# Mutating a minibinder against a bacterial tRNA-(guanine-N1)-methyltransferase

The target was a bacterial tRNA-(guanine-N1)-methyltransferase, possibly a single domain of it, and the binder was a helical minibinder of 64 residues. All structures and mutation effects were inferred from computed predictions, and none was measured.

Target sequence: MSMILKTGQVTYNLGPLARLPHGEGRTFQIGTHSIAVFRTRNDELYATQAACPHKGGPLADGLVGDGKVVCPLHSYKFQLATGASIGNTCAALETYPITLSPDGDILLSLDA

Starting design: MTIEEFKKMSMLNKLRILKELQKNDRKNYKELLDYQAQEFKKEMGESLDLKYIKRKIEKWVKLV

Modelled complex:
């Protein structure tokens, strides 16, 4: 992992997108951050905090569709792009910038 | 268990009942799993296929 900072943000290479199946999420531990990365069935990428704000459910195992994730344990729903909760008063998810490298690797940006 | 009884339950309790029925009443398990998958399809977008949704719920059953 690169830890080099120029503007207070660090970009981490999380490895090849090809290892993350469509419609699936995976948890990455990066320093003190536990991050869920989602690959939608339409090949969109999203990154959020790994634990559901309600009671810590593993968001990476959630149901992903139409820009949303459903937490496995209590069915709390969140918009992946913004982290906003849907249909409840739960706290929003933290979200993080995520993109692909030219070589097809997942690049995640965190504030240092 | 009937669909009417099942639908009133919290999601956590639904998963616990499905886990029990998977062992004890395969017909009722399939019926309720299909019902819940159909409900998620309505909520999350009609483009999701039921096979994907059922697979996810079955994984969740293992979590409880």
């Amino acid at each position: 992992m690169s830890m080099i900072l120029k503007t207070g943000q660090v970009t981490y290479n999380l490895g090849p997108l090809a290892r993350l199946p469509h419609g699936e999420g995976r948890t990455f531990q990066i320093g003190t951050h536990s991050i869920a990365v989602f690959r939608t069935r339409n090949d969109e990428l999203y990154a959020t905090q790994a634990a559901c704000p309600h009671k810590g459910g593993p968001l990476a195992d959630g149901l992903v569709g139409d820009g949303k994730v459903v937490c496995p344990l209590h069915s709390y729903k969140f918009q992946l792009a913004t982290g906003a909760s849907i249909g409840n008063t739960c706290a929003a998810l933290e979200t993080y910038p995520i993109t692909l490298s030219p070589d097809g690797d997942i690049l995640l940006s965190l504030d240092a | 268990m009937t669909i009417e009884e099942f639908k009133k339950m919290s999601m956590l309790n639904k998963l616990r009942i499905l886990k029990e029925l998977q062992k004890n009443d395969r017909k009722n398990y399939k019926e309720l799993l299909d019902y819940q998958a159909q409900e998620f399809k309505k909520e999350m977008g009609e483009s999701l296929d039921l096979k994907y949704i059922k697979r996810k719920i079955e994984k969740w059953v293992k979590l409880v």

The starting design sat with helices 3 and 4 over the target's Leu63 and Val70. The binder's Phe40, Met44 and Trp60 touched both, while its Tyr52, Ile53 and Lys56 also gathered around target Leu63. Tyr52, Lys56 and Trp60 hydrogen-bonded to the target backbone. Salt bridges joined binder Arg55, Lys56 and Lys59 to target Glu24, and binder Glu43 to target Lys77. From helix 2, binder Met11 reached the target's His74 and Ser75.

Each design was made from, and compared with, the best one so far, called the reference.

## 1. Tyr52 to Trp

Predicted affinity went down for the Tyr52 to Trp variant. On helix 4, the tyrosine had hydrogen-bonded to the backbone of target Gly23 and Val64. Tryptophan lay against target Gly23 and Glu24, but made neither bond and lost touch with target Leu63. Binder Met11 and Leu12 gained contact with target Leu73, apparently too little to make up for the missing hydroxyl. The starting design remained the reference.

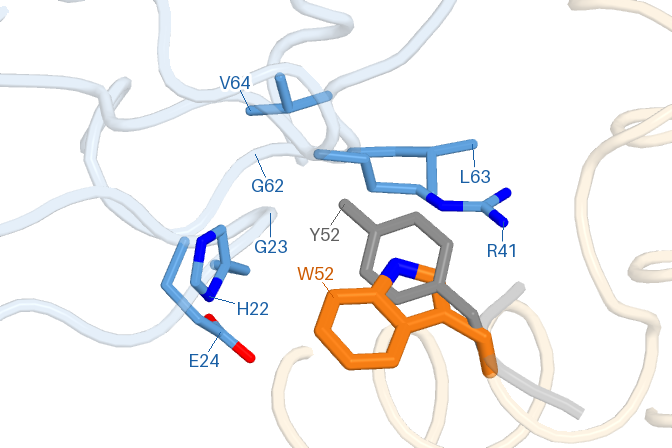
Tyr52 to Trp near target Gly23, Glu24, Leu63 and Val64, with the old side chain gray, the new one orange and target residues blue. Here and below, any dashes link polar atoms that lie close in one sampled model; the text follows the consensus of the predictions, so the two can differ.

## 2. Lys56 to Tyr

Lys56 to Tyr, within helix 4, strongly disfavored predicted binding. Tyrosine preserved the packing against target Gly62 and Leu63, but gave up the salt bridge to target Glu24 and the hydrogen bond to the Gly62 backbone. Binder Tyr52 also lost its bond to target Val64. This suggested that the lysine's charged tip mattered beyond the packing of its stem, and Lys56 was kept.

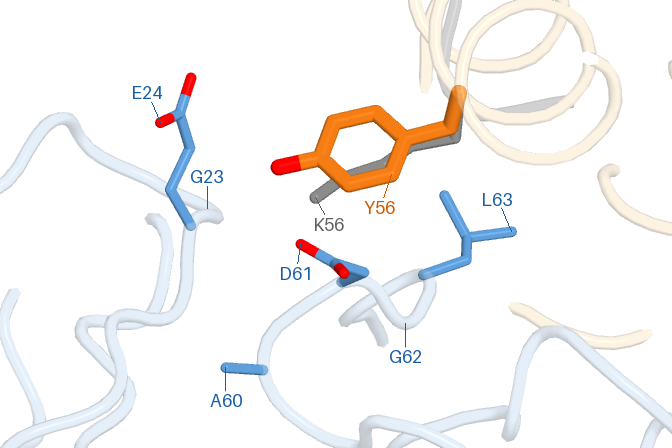
Lys56 to Tyr beside target Glu24, Gly62 and Leu63.

## 3. Met11 to Phe and Lys59 to Arg

Together, Met11 to Phe and Lys59 to Arg appeared to improve modelled binding. Both positions kept their partners: Phe11 rested on target His74 and Ser75, and Arg59 paired with target Glu24. Binder Tyr52 picked up contact with target Arg41. A rigid ring may have fitted the histidine better, or arginine may have reached the carboxylate more easily, but neither mutation was tested alone. Both entered the new reference.

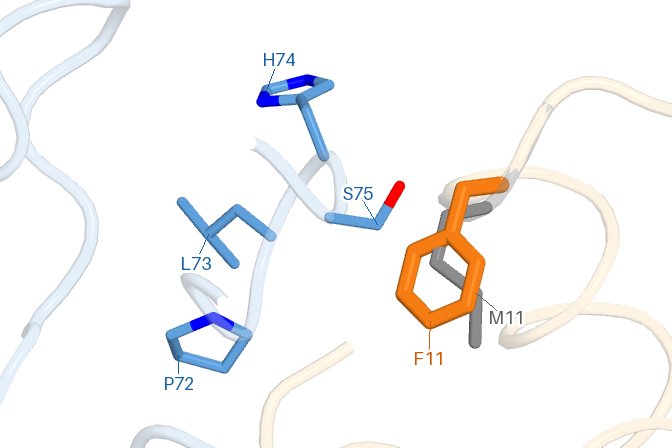
Met11 to Phe beside target Leu73, His74 and Ser75.

## 4. Phe40 to Arg

The Phe40 to Arg variant's predicted affinity sank far below the reference. From helix 3, the phenylalanine had covered target Leu63, Val70 and Ser75. Arginine still reached the first two and hydrogen-bonded to Ser75, but brought a positive charge close to target Lys77. A backbone hydrogen bond between binder Glu43 and target Lys68 also went. Repulsion and the cost of placing a charge on a hydrophobic patch were likely causes. Phe40 stayed.

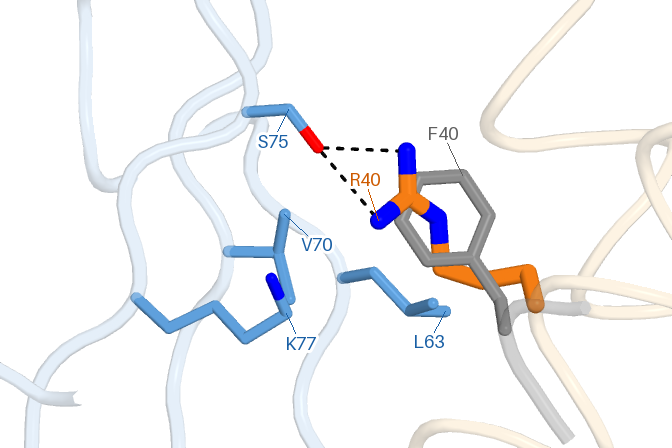
Phe40 to Arg among target Leu63, Val70, Ser75 and Lys77.

## 5. Leu48 to Tyr

Were the binder to take on Leu48 to Tyr, the prediction was a loss of binding. The leucine, in the loop between helices 3 and 4, had touched target Gly65. Tyrosine packed against target Val64 and Gly65 and hydrogen-bonded to their backbone, while binder Arg55 gained a salt bridge to target Glu24. These apparent gains did not explain the result, and the mutation was dropped.

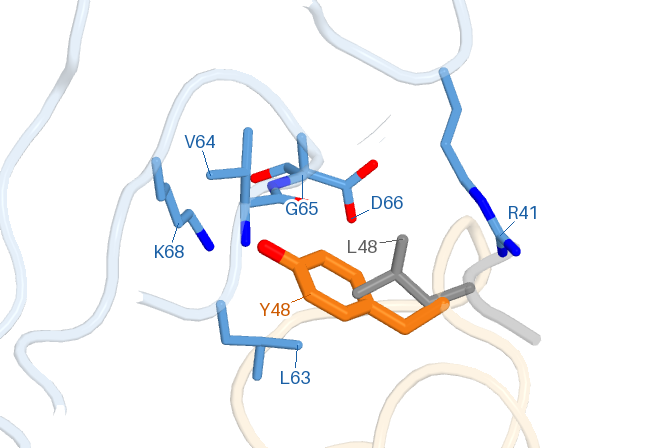
Leu48 to Tyr near target Arg41, Val64 and Gly65.

## 6. Leu12 to Phe

Computed affinity went up for the Leu12 to Phe variant. Both side chains, projecting from helix 2, only grazed target Leu73 and His74, so the contacts offered no clear reason. A broader, flat side chain may simply have suited this edge of the interface. Phe12 was carried forward.

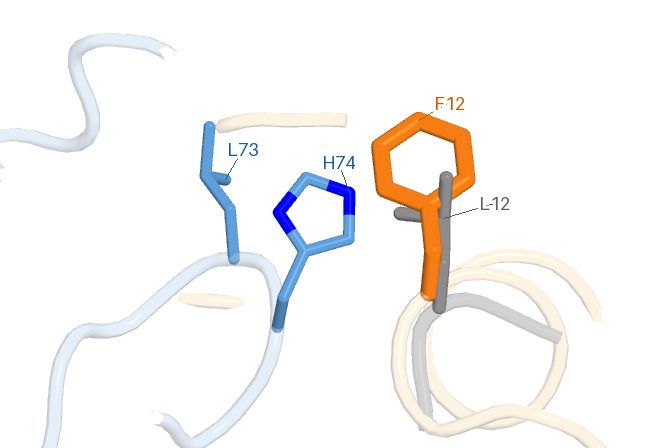
Leu12 to Phe beside target Leu73 and His74.

## 7. Met44 to Val and Trp60 to Met

Met44 to Val with Trp60 to Met appeared to impair predicted binding. Val44 kept the methionine's contacts with target Leu63, Lys68 and Val70 but left Gly65. Met60 lacked the tryptophan's hydrogen bond to the target Asp61 backbone and its reach to Val70. Elsewhere, binder Asp49 gained a salt bridge to target Arg41, and binder Tyr52 lost its bond to target Val64. This design could not separate the two mutations' effects, and the reference stood.

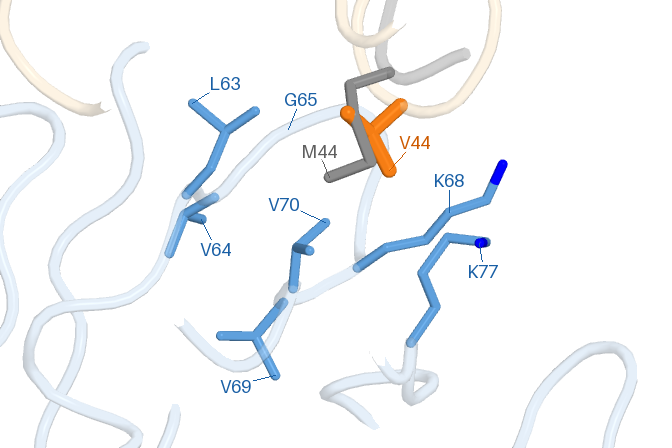
Met44 to Val among target Leu63, Gly65, Lys68 and Val70.

## 8. Tyr52 to Leu and Lys56 to Thr

With Tyr52 to Leu and Lys56 to Thr, expected affinity fell far below the reference. The original pair had bonded to the backbone of target Gly23, Gly62 and Val64. Now Leu52 merely brushed target Arg41, and Thr56 touched only target Leu63. Target Glu24 lost its salt bridges to binder positions 56 and 59. Dismantling this polar network probably caused the drop, though each mutation's share was unknown. Neither was kept.

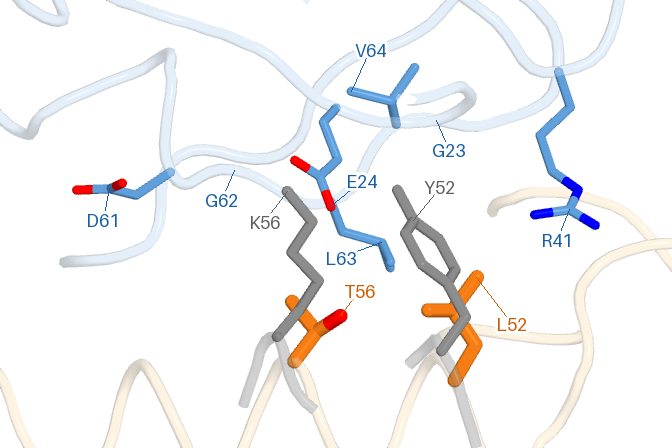
Tyr52 to Leu and Lys56 to Thr near target Gly23, Glu24, Arg41, Gly62 and Val64.

## 9. Gly45 to Asp

Giving the binder Gly45 to Asp resulted in a predicted improvement in binding. The loop glycine had made no lasting contact with the target. Aspartate formed a salt bridge with target Arg41, lay against Gly65 and Asp66, and hydrogen-bonded to the Asp66 backbone. Hydrogen bonds also appeared between binder Ser47 and target Arg41, and between binder Met44 and target Lys68. The carboxylate seemed to anchor the loop, and this design became the reference.

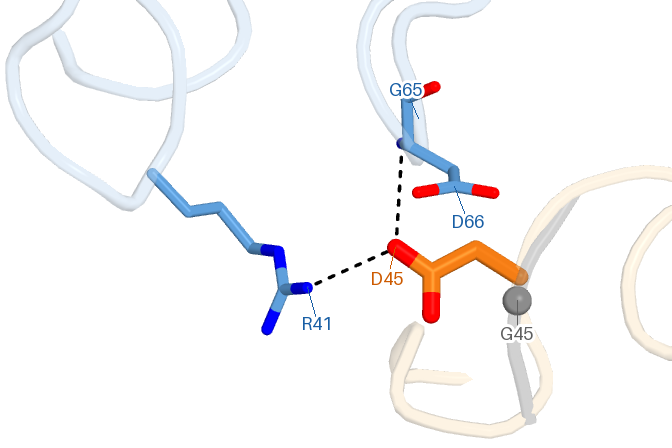
Gly45 to Asp beside target Arg41, Gly65 and Asp66.

## 10. Phe12 to Tyr

Predicted affinity stayed about the same for the Phe12 to Tyr variant. In the current reference the phenylalanine rested against target His74, and tyrosine did likewise. The added hydroxyl found no bonding partner on the target, suggesting that either ring would serve. Phe12 was retained.

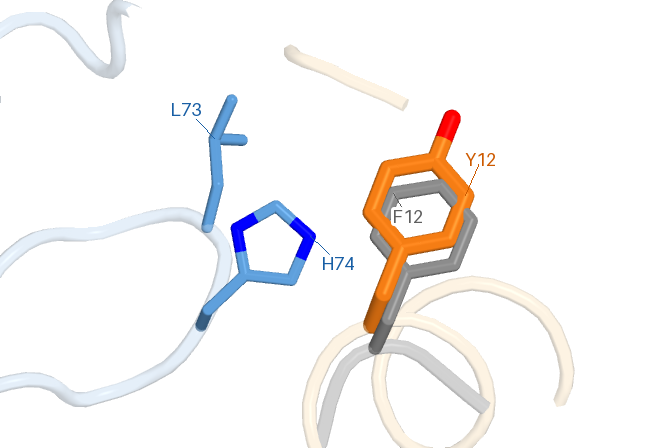
Phe12 to Tyr beside target Leu73 and His74.

## 11. Lys56 to Thr and Leu63 to Ile

Lys56 to Thr and Leu63 to Ile, both in the binder's helix 4, strongly disfavored computed binding. Threonine lost the bonds to target Gly23, Glu24 and Gly62, and binder Arg59 again parted from Glu24. The binder's Leu63 had touched target Pro58, Pro72 and Leu73, whereas isoleucine held no stable contact. Either loss could have contributed, although every design lacking Lys56 had fared very poorly. Both mutations were discarded.

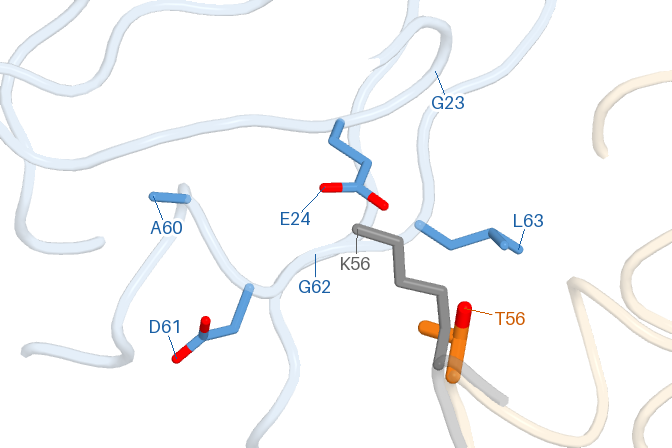
Lys56 to Thr near target Gly23, Glu24, Gly62 and Leu63.

## 12. Met44 to Val

On its own, Met44 to Val appeared to improve predicted binding. At the end of helix 3, valine kept contact with target Gly65 and Val70 and the backbone hydrogen bond with Lys68, but no longer reached target Leu63, Val69 or Lys77. Binder Leu48 settled against target Leu63 and Gly65, and binder Ser47 added a backbone hydrogen bond with target Arg41. The smaller side chain may have let the loop sit closer.

Val44 joined the reference. The result pointed to Trp60 to Met as the liability in design 7, though that design had also lacked Asp45.

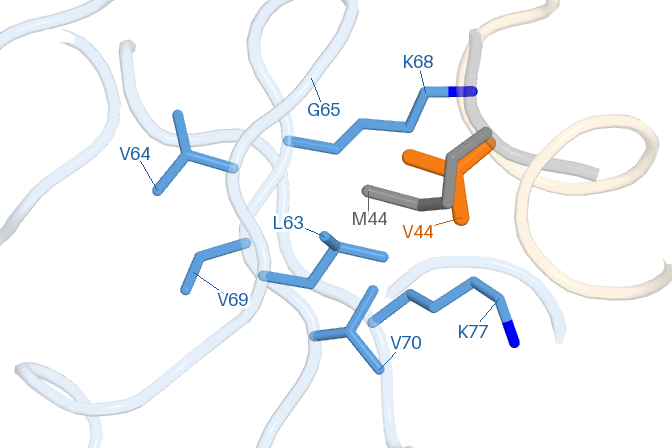
Met44 to Val among target Leu63, Gly65, Lys68, Val70 and Lys77.

## 13. Trp60 to Val

The Trp60 to Val variant's modelled affinity sank far below the reference. The indole had spanned target Gly62, Leu63, Val70 and Pro72 while hydrogen-bonding to the Asp61 backbone. Valine reached only Pro72, and binder Lys56 lost its bond to target Gly23. A small hydrophobic side chain seemed unable to replace a broad ring bearing a hydrogen-bond donor, so Trp60 stayed.

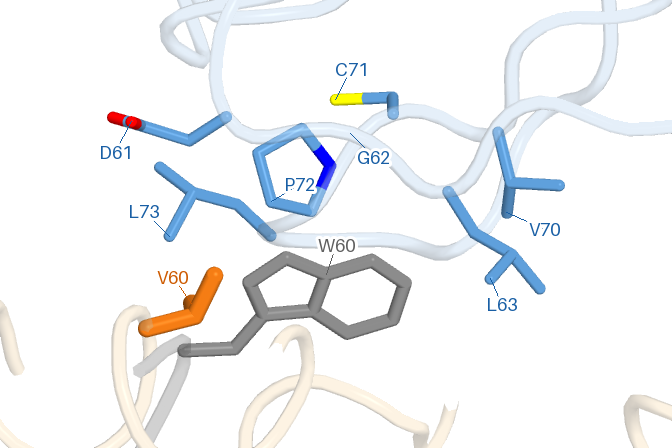
Trp60 to Val among target Asp61, Gly62, Leu63, Val70 and Pro72.

## 14. Ser47 to Gln

Were the binder to take on Ser47 to Gln, essentially no change in binding was expected. The loop serine's hydrogen bonds with target Arg41 disappeared, as did binder Leu48's contact with that arginine, and glutamine found no regular partner. Those contacts were apparently dispensable, perhaps because binder Asp45 still held the arginine. The reference kept Ser47.

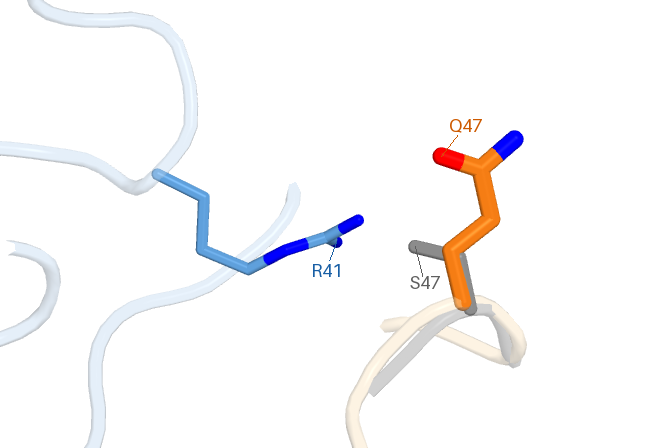
Ser47 to Gln beside target Arg41.

## 15. Asp45 to Gly

Predicted affinity went down sharply for the Asp45 to Gly reversion. Glycine only skimmed target Asp66, with neither the bond to its backbone nor the salt bridge to target Arg41. Binder Val44 and Ser47 also lost hydrogen bonds to the target. Binder Asp49 paired with Arg41 instead, but seemed a poor substitute, supporting the idea that the loop needed its anchor at position 45. Asp45 was kept.

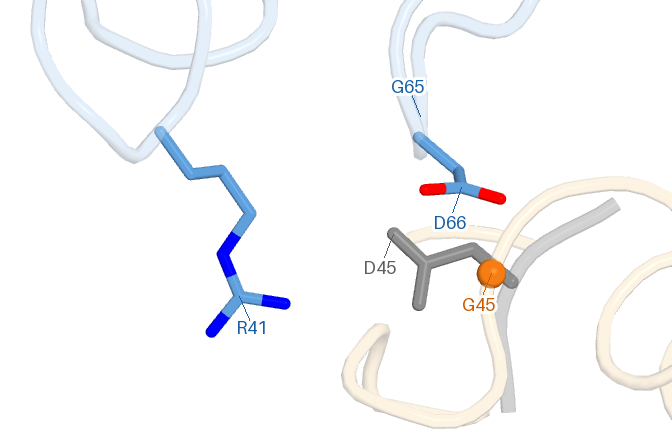
Asp45 to Gly beside target Arg41, Gly65 and Asp66.

## 16. Trp60 to Lys

Trp60 to Lys, within the binding face of helix 4, strongly disfavored predicted binding. The variant could not be placed reliably on the target, so its contacts were unknown. A flexible, charged side chain was plausibly a poor match for target Leu63, Val70 and Pro72, which the indole had covered. The reference was unchanged.

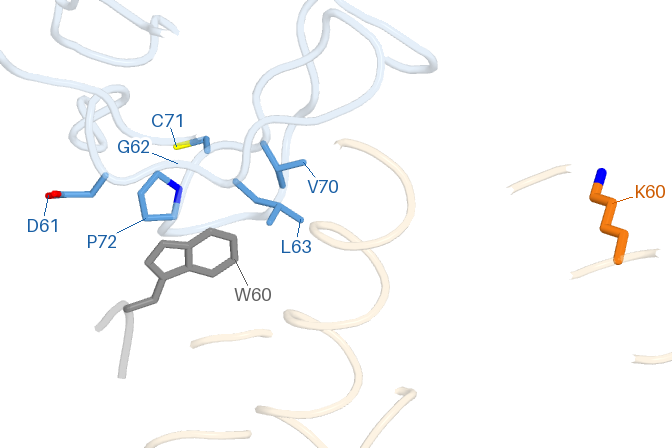
Trp60 to Lys, laid onto the reference pose, near target Asp61, Leu63, Val70 and Pro72.

## 17. Phe12 to Leu and Asp45 to Tyr

Phe12 to Leu with Asp45 to Tyr appeared to impair computed binding severely. The modelled complex was too uncertain for new contacts to be read. The mutations removed both the ring beside target His74 and the carboxylate paired with target Arg41. Designs 6 and 15 suggested that each could have cost something, and neither was adopted.

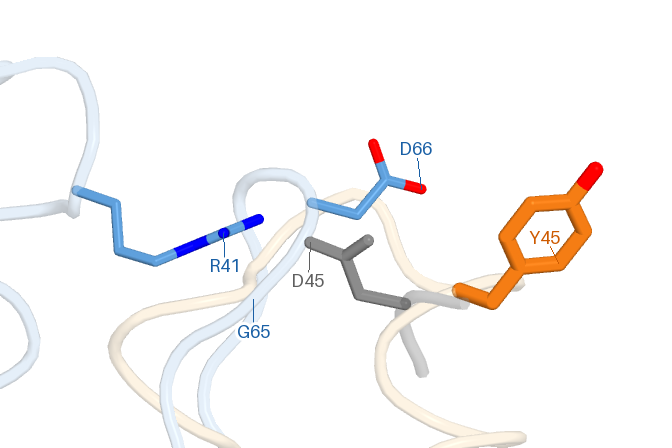
Asp45 to Tyr, laid onto the reference pose, near target Arg41, Gly65 and Asp66.

## 18. Ile53 to Val

The Ile53 to Val variant's predicted affinity stayed roughly level with the reference. Both side chains reached target Leu63 from helix 4, so the isoleucine's extra carbon seemed to add little. Ile53 remained.

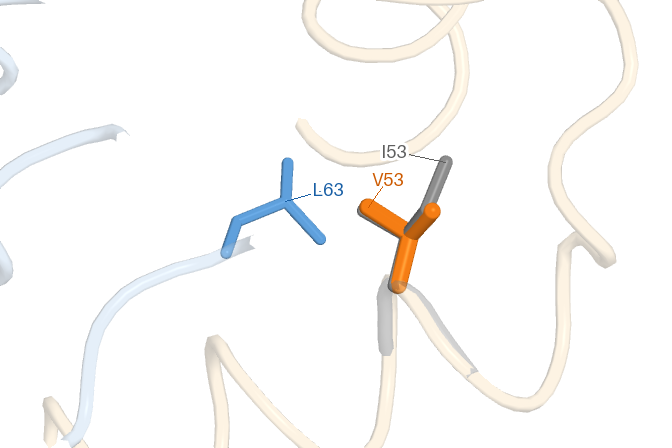
Ile53 to Val beside target Leu63.

## 19. Leu15 to Glu

Giving the binder Leu15 to Glu resulted in a large predicted loss of binding. The helix 2 leucine had only lightly touched target Pro72 and Leu73, and glutamate made no persistent contact. Yet the binder shifted on the target: its Phe11 left target Leu73, and its Asp45 and Ser47 lost bonds to target Arg41. The leucine may have supported the binder's own helix packing, in a spot unsuited to a charge. The mutation was dropped.

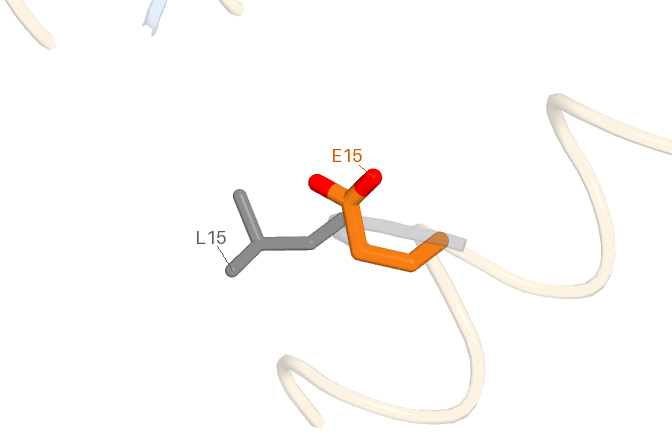
Leu15 to Glu, with the reference binder laid onto the variant's pose and no target residue near enough to draw.

## The final design and what the target wants

Design 12 was the best overall, with a confidently modelled interface and far better predicted binding than the start. It carried Met11 to Phe, Leu12 to Phe, Met44 to Val, Gly45 to Asp and Lys59 to Arg.

Final design: MTIEEFKKMSFFNKLRILKELQKNDRKNYKELLDYQAQEFKKEVDESLDLKYIKRKIERWVKLV

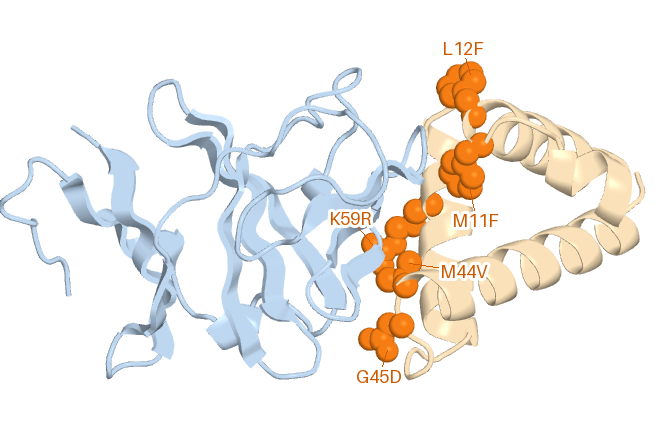
The whole final complex, with the target pale blue, the binder pale orange and side chains that differ from the start as orange spheres.

The predictions favored hydrophobic cover over target Leu63 and Val70, supplied by the binder's Phe40 and Trp60, with the indole also bonding to the target backbone. Around this patch they favored well-placed polar groups on the binder: the Tyr52 hydroxyl for the backbone of target Gly23 and Val64, the long, positive Lys56 for target Glu24 and nearby backbone, and the Asp45 carboxylate for target Arg41.

They also preferred a compact valine at binder position 44 alongside Asp45, and an aromatic ring at position 12 beside target His74. Binder Phe11 and Arg59 were supported only as a pair, while positions 47 and 53 tolerated glutamine and valine, respectively.

In the binder, the predictions argued against charges in place of Leu15, Phe40 or Trp60, against shrinking Trp60, and against removing the polar groups of Asp45, Tyr52 or Lys56. Extra contacts alone were an unreliable guide: Tyr48 added hydrogen bonds and lowered predicted affinity, whereas Val44 touched less of the target and raised it.